# Nanobody variants against BOLA4

The starting design was a 121-residue nanobody set against BOLA4, a chloroplastic/mitochondrial protein from fabids.

Target sequence: MLQFQQIKEHLNAESVTVKDAYGDGRHVSIDVVSSSFEGQSAVNRQRMVYKAIWEELQSTVHAVDQMTTRTPSEAESGK

Starting nanobody: QVQLVESGGGSVQAGGSLRLSCAASGYTLSDSLVAWFRQAPGKGDERVAVILIGVGRINYADSVKGRFTISQDNAKNTVYLQMNSLKPEDTALYYCASSVPVDETTSKTNWGQGTQVTVSS

The predicted pose of the binder on its target:
């Protein structure tokens, strides 16, 4: 399905979680925690992730249902 | 309230052209991923075109490559799908999807309801 390692490397991510959002193997939710998001707008963070998964989006990922893009401190805050 | 609304569908004879519109309200499409999908009866849905706005990356399904063109008009907050050289097998419900920020760290995909395209032989 989606290559966790590729996302992690492109974004220097502390963690990457990819879920099969609908149970159909085609729609995913992506949760990324990366210090690279520091100082970046919500829209730019999303663009960074879409750039990192562009190849998978053309082949294995049909759609991204939900995306979460947090810094480590935001992830520690929990909400 | 956020919305994504398709328009421009209709009936056309094979070889004809149509331009579909995907207009967003309640949010801005800049720097978002926008995709066009189609669903024909009895078939799984197919993503026919995708654009990553701001970056300029575009891709098409092999079935439509060379015939369909995705584009955007930021002033109208709209993405288009120009469909040329239409074939009966292009008959489907066409719908668009884009990401929508729901807070500072989360976005969700917003789906339109679709516009019907019917291509007669």

Numbering runs sequentially along each chain, not by an antibody scheme. All structures and binding effects here were computed, not measured.

CDR1 and CDR2 lay on the target's helical face, from Val43 to Gln58. CDR3 paired backbone to backbone with target Asp65, Met67 and Thr69, while framework Phe37, Asp45, Arg47 and Trp111 met the target loop around His62. Swaps always refer to nanobody residues.

## Asp31Met/Val50Gln/Asp103Phe/Lys108Gly

Asp31 formed a salt bridge with target Arg47, Val50 rested on Trp54, Asp103 grazed Ala42 and Lys108 leaned on Gln66. The mutant scored far below the start. Gln50 added hydrogen bonds to target Leu57 and Gln58, but the salt bridge vanished, Gly108 made little contact and Phe103 found no lasting partner. Those deficits may have outweighed the gain.

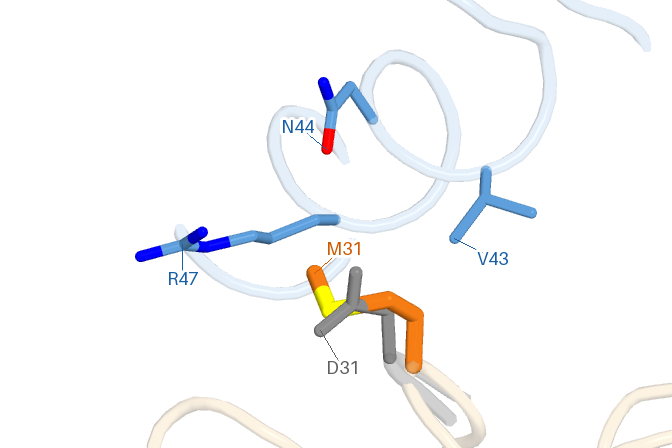
Asp31Met near target Val43 and Arg47, with the old side chain gray, the new one orange and target residues blue. The close-ups each come from a single predicted structure, whose polar contacts are dashed; the text follows the consensus of the predictions, so the two can differ.

## Leu52Gln/Asn59Leu/Thr105Leu/Lys108Gly

Leu52 nestled against target Tyr50, Lys51 and Trp54, Asn59 hydrogen-bonded to Gln58, Thr105 paired with Thr69 and Lys108 touched Gln66. Predicted affinity was lower. Leu59 and Leu105 found new packing, but Gln52 retained only Tyr50, suggesting that a polar amide suited this aromatic patch poorly.

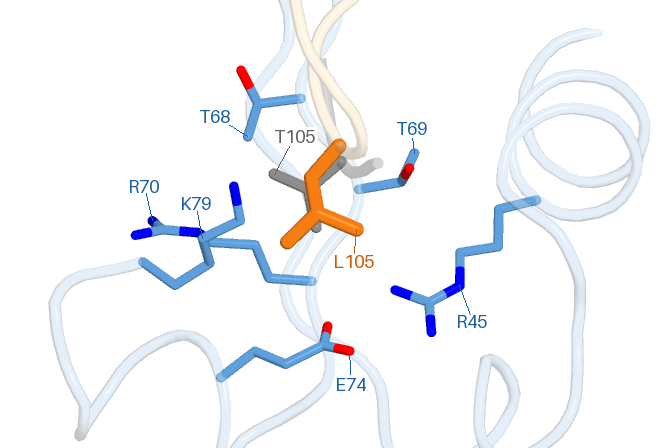
Thr105Leu beside target Thr69, Arg70 and Glu74.

## Leu33Ile/Leu52Tyr/Thr105Asn/Ser107Asn

Leu33 and Leu52 shared target Tyr50, while Thr105 and Ser107 paired with the target strand, the serine also bonding to Gln46. This mutant was a poorer predicted binder. Asn105 reached target Arg45, but Asn107 lost Gln46, Tyr52 traded Lys51 for Leu57, and the nanobody's Asp31 salt bridge broke. The larger ring may have disturbed the fit on the helix.

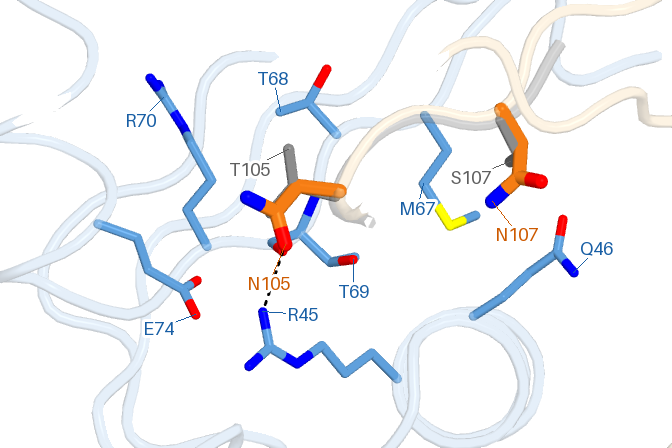
Thr105Asn and Ser107Asn near target Arg45, Gln46, Met67 and Thr69.

## Leu33Glu/Gly54Arg/Arg57Lys/Thr106Ser

Leu33 touched target Tyr50, Gly54 skimmed Arg47, Arg57 bonded to the Lys51 backbone and Thr106 lay on Gln66. The swaps were predicted to destabilize the complex. Arg54 brought positive charge close to target Arg47, whose salt bridge with nanobody Asp31 disappeared, and Lys57 lacked the backbone bond. Repulsion plausibly contributed.

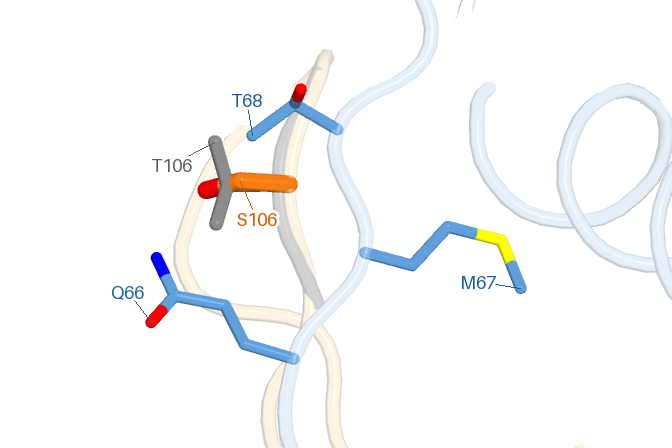
Thr106Ser beside target Gln66 and Thr68.

## Gly54Trp/Arg57Trp/Thr105Leu/Thr109Glu

Gly54 sat near target Arg47 and Arg57 on Trp54, while Thr105 held Thr69 and Thr109 bonded to the backbone of Val64 and Asp65. Predicted affinity was much lower. No reliable binding arrangement emerged, so any explanation is tentative: the tryptophans may have crowded CDR2, or Glu109 may have repelled target Asp65.

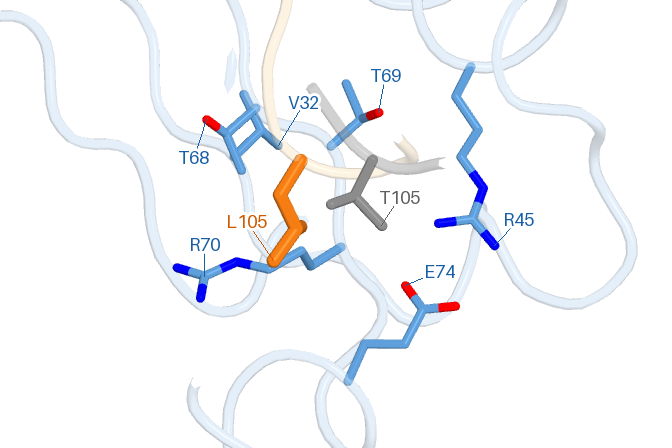
Thr105Leu near target Thr69 and Arg70, with the mutant overlaid on the earlier design's pose.

## Leu33Phe/Gly54Pro/Thr105Ile

Leu33 contacted target Tyr50, Gly54 brushed Arg47, and Thr105 engaged Thr69 and Arg70. The mutant scored below the start, still the running best. Phe33 added target Leu57, Pro54 settled on Arg47 and Ile105 preserved the strand pairing, so the contacts did not explain the decline.

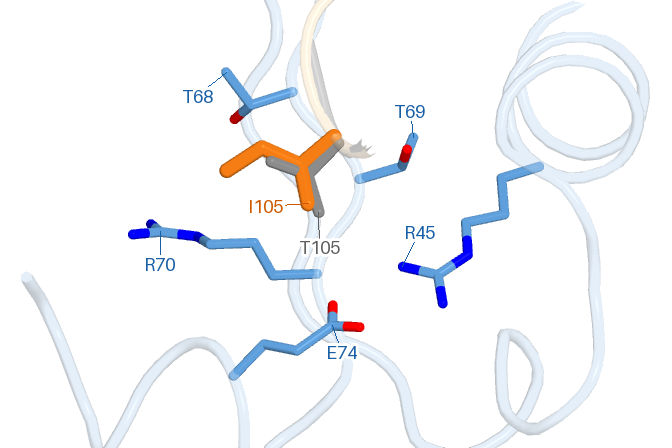
Thr105Ile beside target Thr69 and Arg70.

## Asp31Asn/Leu33Ile/Gly54Val/Asp103Asn

Asp31 paired with target Arg47 and Leu33 met Tyr50, while Gly54 and Asp103 were peripheral. Predicted affinity was essentially unchanged, and the start was retained. The salt bridge was gone, but Val54 now rested on target Arg47 and Ile33 kept Tyr50. Either the bridge mattered little or the other swaps compensated.

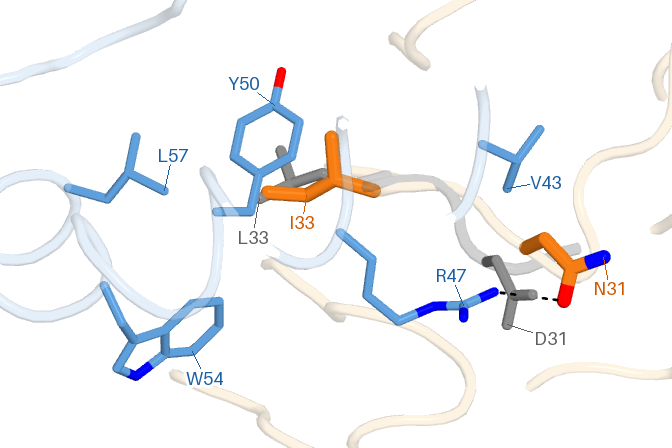
Asp31Asn and Leu33Ile near target Val43, Arg47 and Tyr50.

## Leu52Met/Ser107Pro/Lys108Asn/Thr109Leu

Leu52 sat by target Tyr50 and Trp54, and Ser107, Lys108 and Thr109 ran along Met67, Gln66 and Asp65. This was a far poorer predicted binder, and its placement was uncertain. Proline has no backbone NH and leucine no hydroxyl, so these swaps may have undone CDR3's hydrogen bonding.

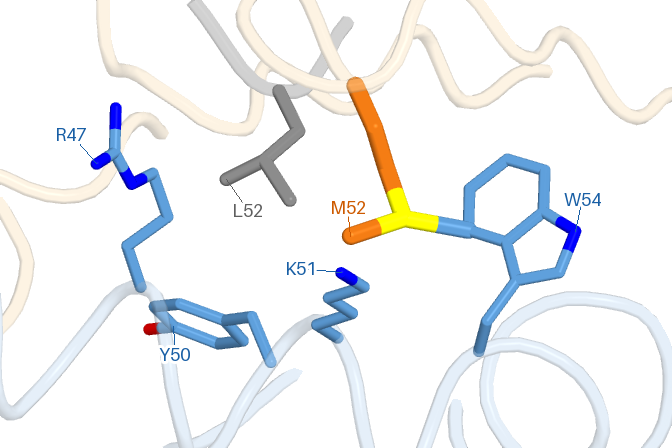
Leu52Met near target Tyr50, Lys51 and Trp54.

## Arg57Leu/Asn59Gln/Asp103Ser/Ser107Met

Arg57 touched target Trp54 and the Lys51 backbone, Asn59 bonded to Gln58, Asp103 grazed Ala42, and Ser107 bonded to Gln46 and Met67. Predicted affinity was higher, and the mutant became the running best.

Leu57 stayed on target Trp54, and the longer Gln59 hydrogen-bonded to the backbone of Trp54 and Gln58. Met107 kept the strand pairing while spreading over target Ala42, Val43 and Gln46, and Ser103 remained marginal. Nanobody Lys108 also gained a salt bridge with target Asp65. Greater reach at 59 and 107 probably helped, though neither was tested alone.

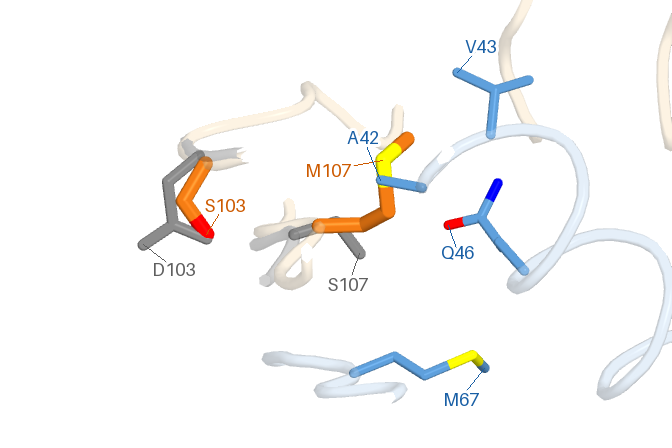
Ser107Met and Asp103Ser near target Ala42, Val43, Gln46 and Met67.

## Ser32Asn/Gln59Asn/Glu104Ser

Ser32 had no lasting contact, Gln59 bridged target Trp54 and Gln58, and Glu104 skimmed Ala42. The mutant scored below the running best. Asn32 only brushed target Gln46, Asn59 lost the backbone bonds, and nanobody Met107 withdrew from target Ala42 and Val43. The shorter amide at 59 was a likely contributor.

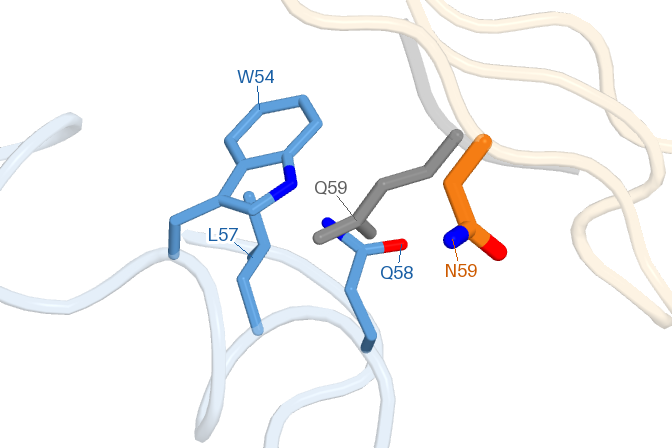
Gln59Asn beside target Trp54 and Gln58.

## Ile53Val/Leu57Arg/Gln59Asn/Lys108Thr

The Ile53 backbone bonded to target Arg47, Leu57 and Gln59 covered Trp54, and Lys108 paired with Asp65. Together the swaps were predicted to destabilize the complex greatly. Val53 lost its bond, Asn59 left target Trp54, and Thr108 exchanged the salt bridge for a bond to the Asp65 backbone. Nanobody Met107 again lost reach, so the cost was probably spread across both loops.

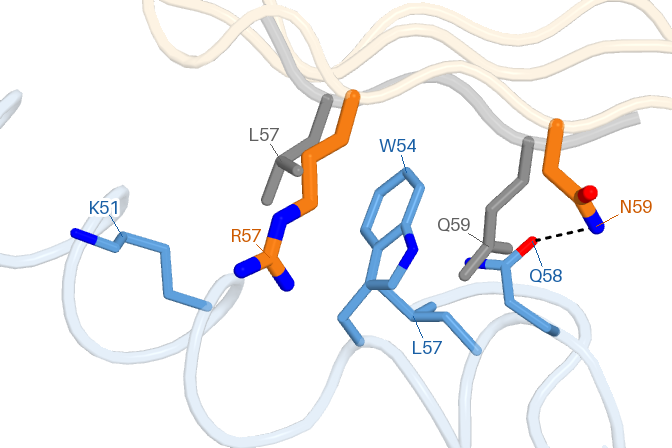
Gln59Asn and Leu57Arg near target Lys51, Trp54 and Gln58.

## Ser32Asn/Val55Ala/Lys108Arg

Ser32 lacked a steady partner, Val55 leaned on target Arg47 and Lys51, and Lys108 formed a salt bridge with Asp65. The mutant was a better predicted binder and took over as the running best.

Asn32 now hydrogen-bonded to target Gln46, and Arg108 gave up the salt bridge to bond with Gln66. Ala55 kept only target Lys51, which nanobody Leu52 also regained, perhaps because alanine left more room. Ser32Asn had earlier appeared in a mutant that scored lower, so any benefit from it seemed to depend on context.

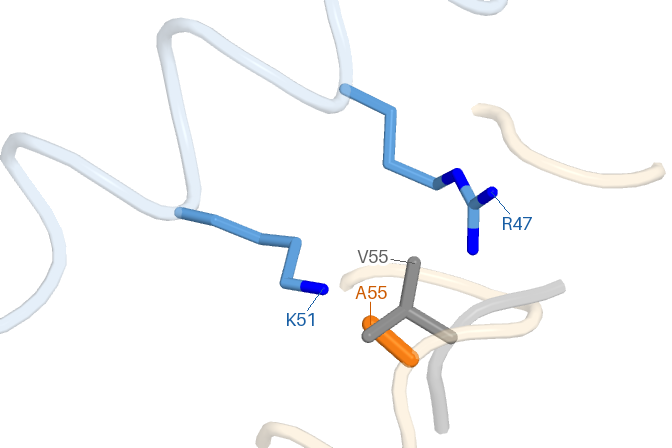
Val55Ala beside target Arg47 and Lys51.

## Asp31Lys/Asn32Ser/Leu52Asp/Gly54Asp

Asp31 paired with target Arg47, Asn32 bonded to Gln46, Leu52 lay among Arg47, Tyr50, Lys51 and Trp54, and Gly54 skimmed Arg47. Predicted affinity was far lower. Lys31 only grazed target Val43, the other new residues made no lasting contact, and framework contacts with target His62 were lost. Charge reversal at 31 and a carboxylate replacing the hydrophobic Leu52 probably unseated the nanobody.

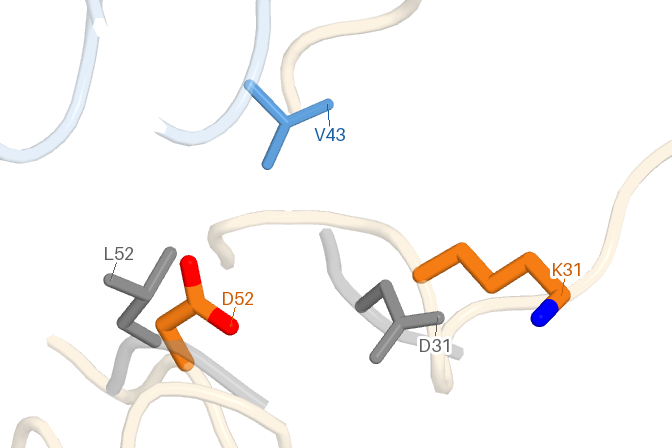
Leu52Asp and Asp31Lys with target Val43, the old binder overlaid on the new pose.

## Asn32Tyr/Gly54Leu/Thr105His

Asn32 bonded to target Gln46, Gly54 bordered Arg47, and Thr105 engaged Thr69 and Arg70. The mutant scored far below the running best. Tyr32 lay on target Val43 and Gln46 without a hydrogen bond, and His105 lost part of the bonding to Thr69. The nanobody's Asp31 salt bridge and its packing on target Lys51 also went, suggesting that added bulk shifted the loops.

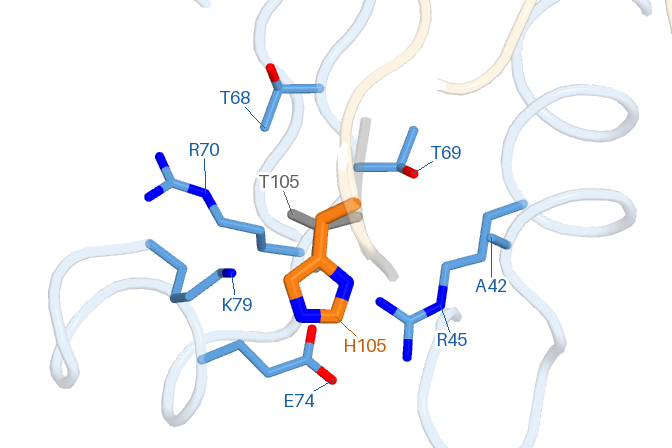
Thr105His near target Thr69, Arg70 and Glu74.

## Asn32Ser/Thr105Gly/Met107Ser

Asn32 bonded to target Gln46, Thr105 rested on Arg70, and Met107 covered Ala42, Val43 and Gln46. The result was a much poorer predicted binder. Strand pairing survived and Ser107 bonded to target Gln46, but Ser32 lost contact and the packing at 105 and 107 disappeared. Backbone bonds apparently could not make up for the missing side-chain surface.

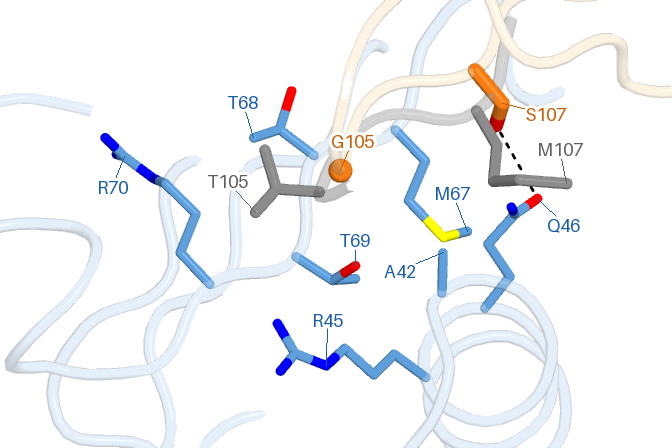
Met107Ser and Thr105Gly near target Ala42, Gln46, Thr69 and Arg70.

## Asp31Ser/Leu57Asp/Ser99Pro

Asp31 paired with target Arg47, Leu57 lay on Trp54 and Ser99 hydrogen-bonded to Gln46. Predicted affinity was lower. Asp57 gained a salt bridge with target Lys51, but Ser31 lost the one with Arg47 and Pro99 dropped the bond to Gln46. The new charge pair seemingly did not repay those losses.

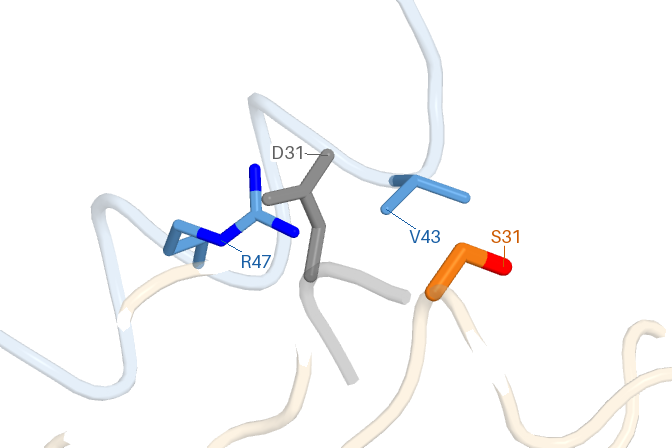
Asp31Ser near target Val43 and Arg47.

## The final design and what BOLA4 wants

The overall best carried Ser32Asn/Val55Ala/Arg57Leu/Asn59Gln/Asp103Ser/Ser107Met/Lys108Arg. Its predicted affinity was far higher than the start's, and its interface was modelled with confidence.

Final nanobody: QVQLVESGGGSVQAGGSLRLSCAASGYTLSDNLVAWFRQAPGKGDERVAVILIGAGLIQYADSVKGRFTISQDNAKNTVYLQMNSLKPEDTALYYCASSVPVSETTMRTNWGQGTQVTVSS

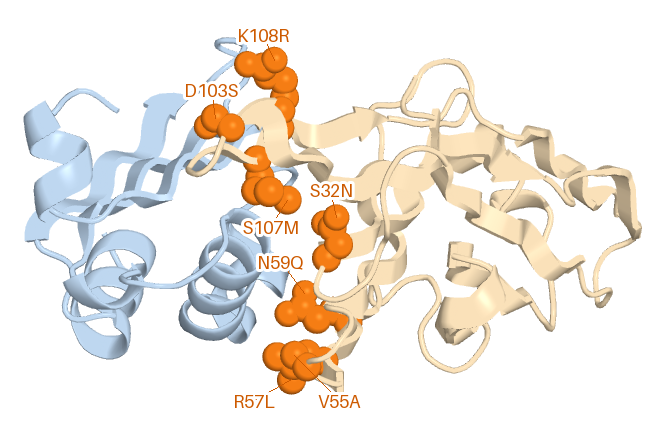
The final complex, with the target pale blue, the nanobody pale orange and side chains that differ from the start as orange spheres.

On the helical face, the predictions favored hydrophobic nanobody residues (Leu33, Val50, Leu52 and Leu57) over target Tyr50 and Trp54, with a small Ala55 alongside. They favored Gln59 for its reach to the target backbone, and Asn32 and Ser99 as polar partners for target Gln46. Asp31 complemented target Arg47, though one mutant lost that pairing without a predicted cost.

Along the strand, they favored intact backbone pairing through nanobody Thr105, Met107 and Thr109, with methionine extending to target Ala42 and Val43 and a long basic residue at 108 near target Asp65 and Gln66. The framework contacts around target His62 remained, but those positions were never varied.

Because swaps always came in groups, the cautions are inferences. The predictions argued against polar residues at nanobody position 52, positive charge near target Arg47, large side chains at 54, proline in the paired stretch of CDR3, and shortening the side chains at 59, 105, 107 or 108.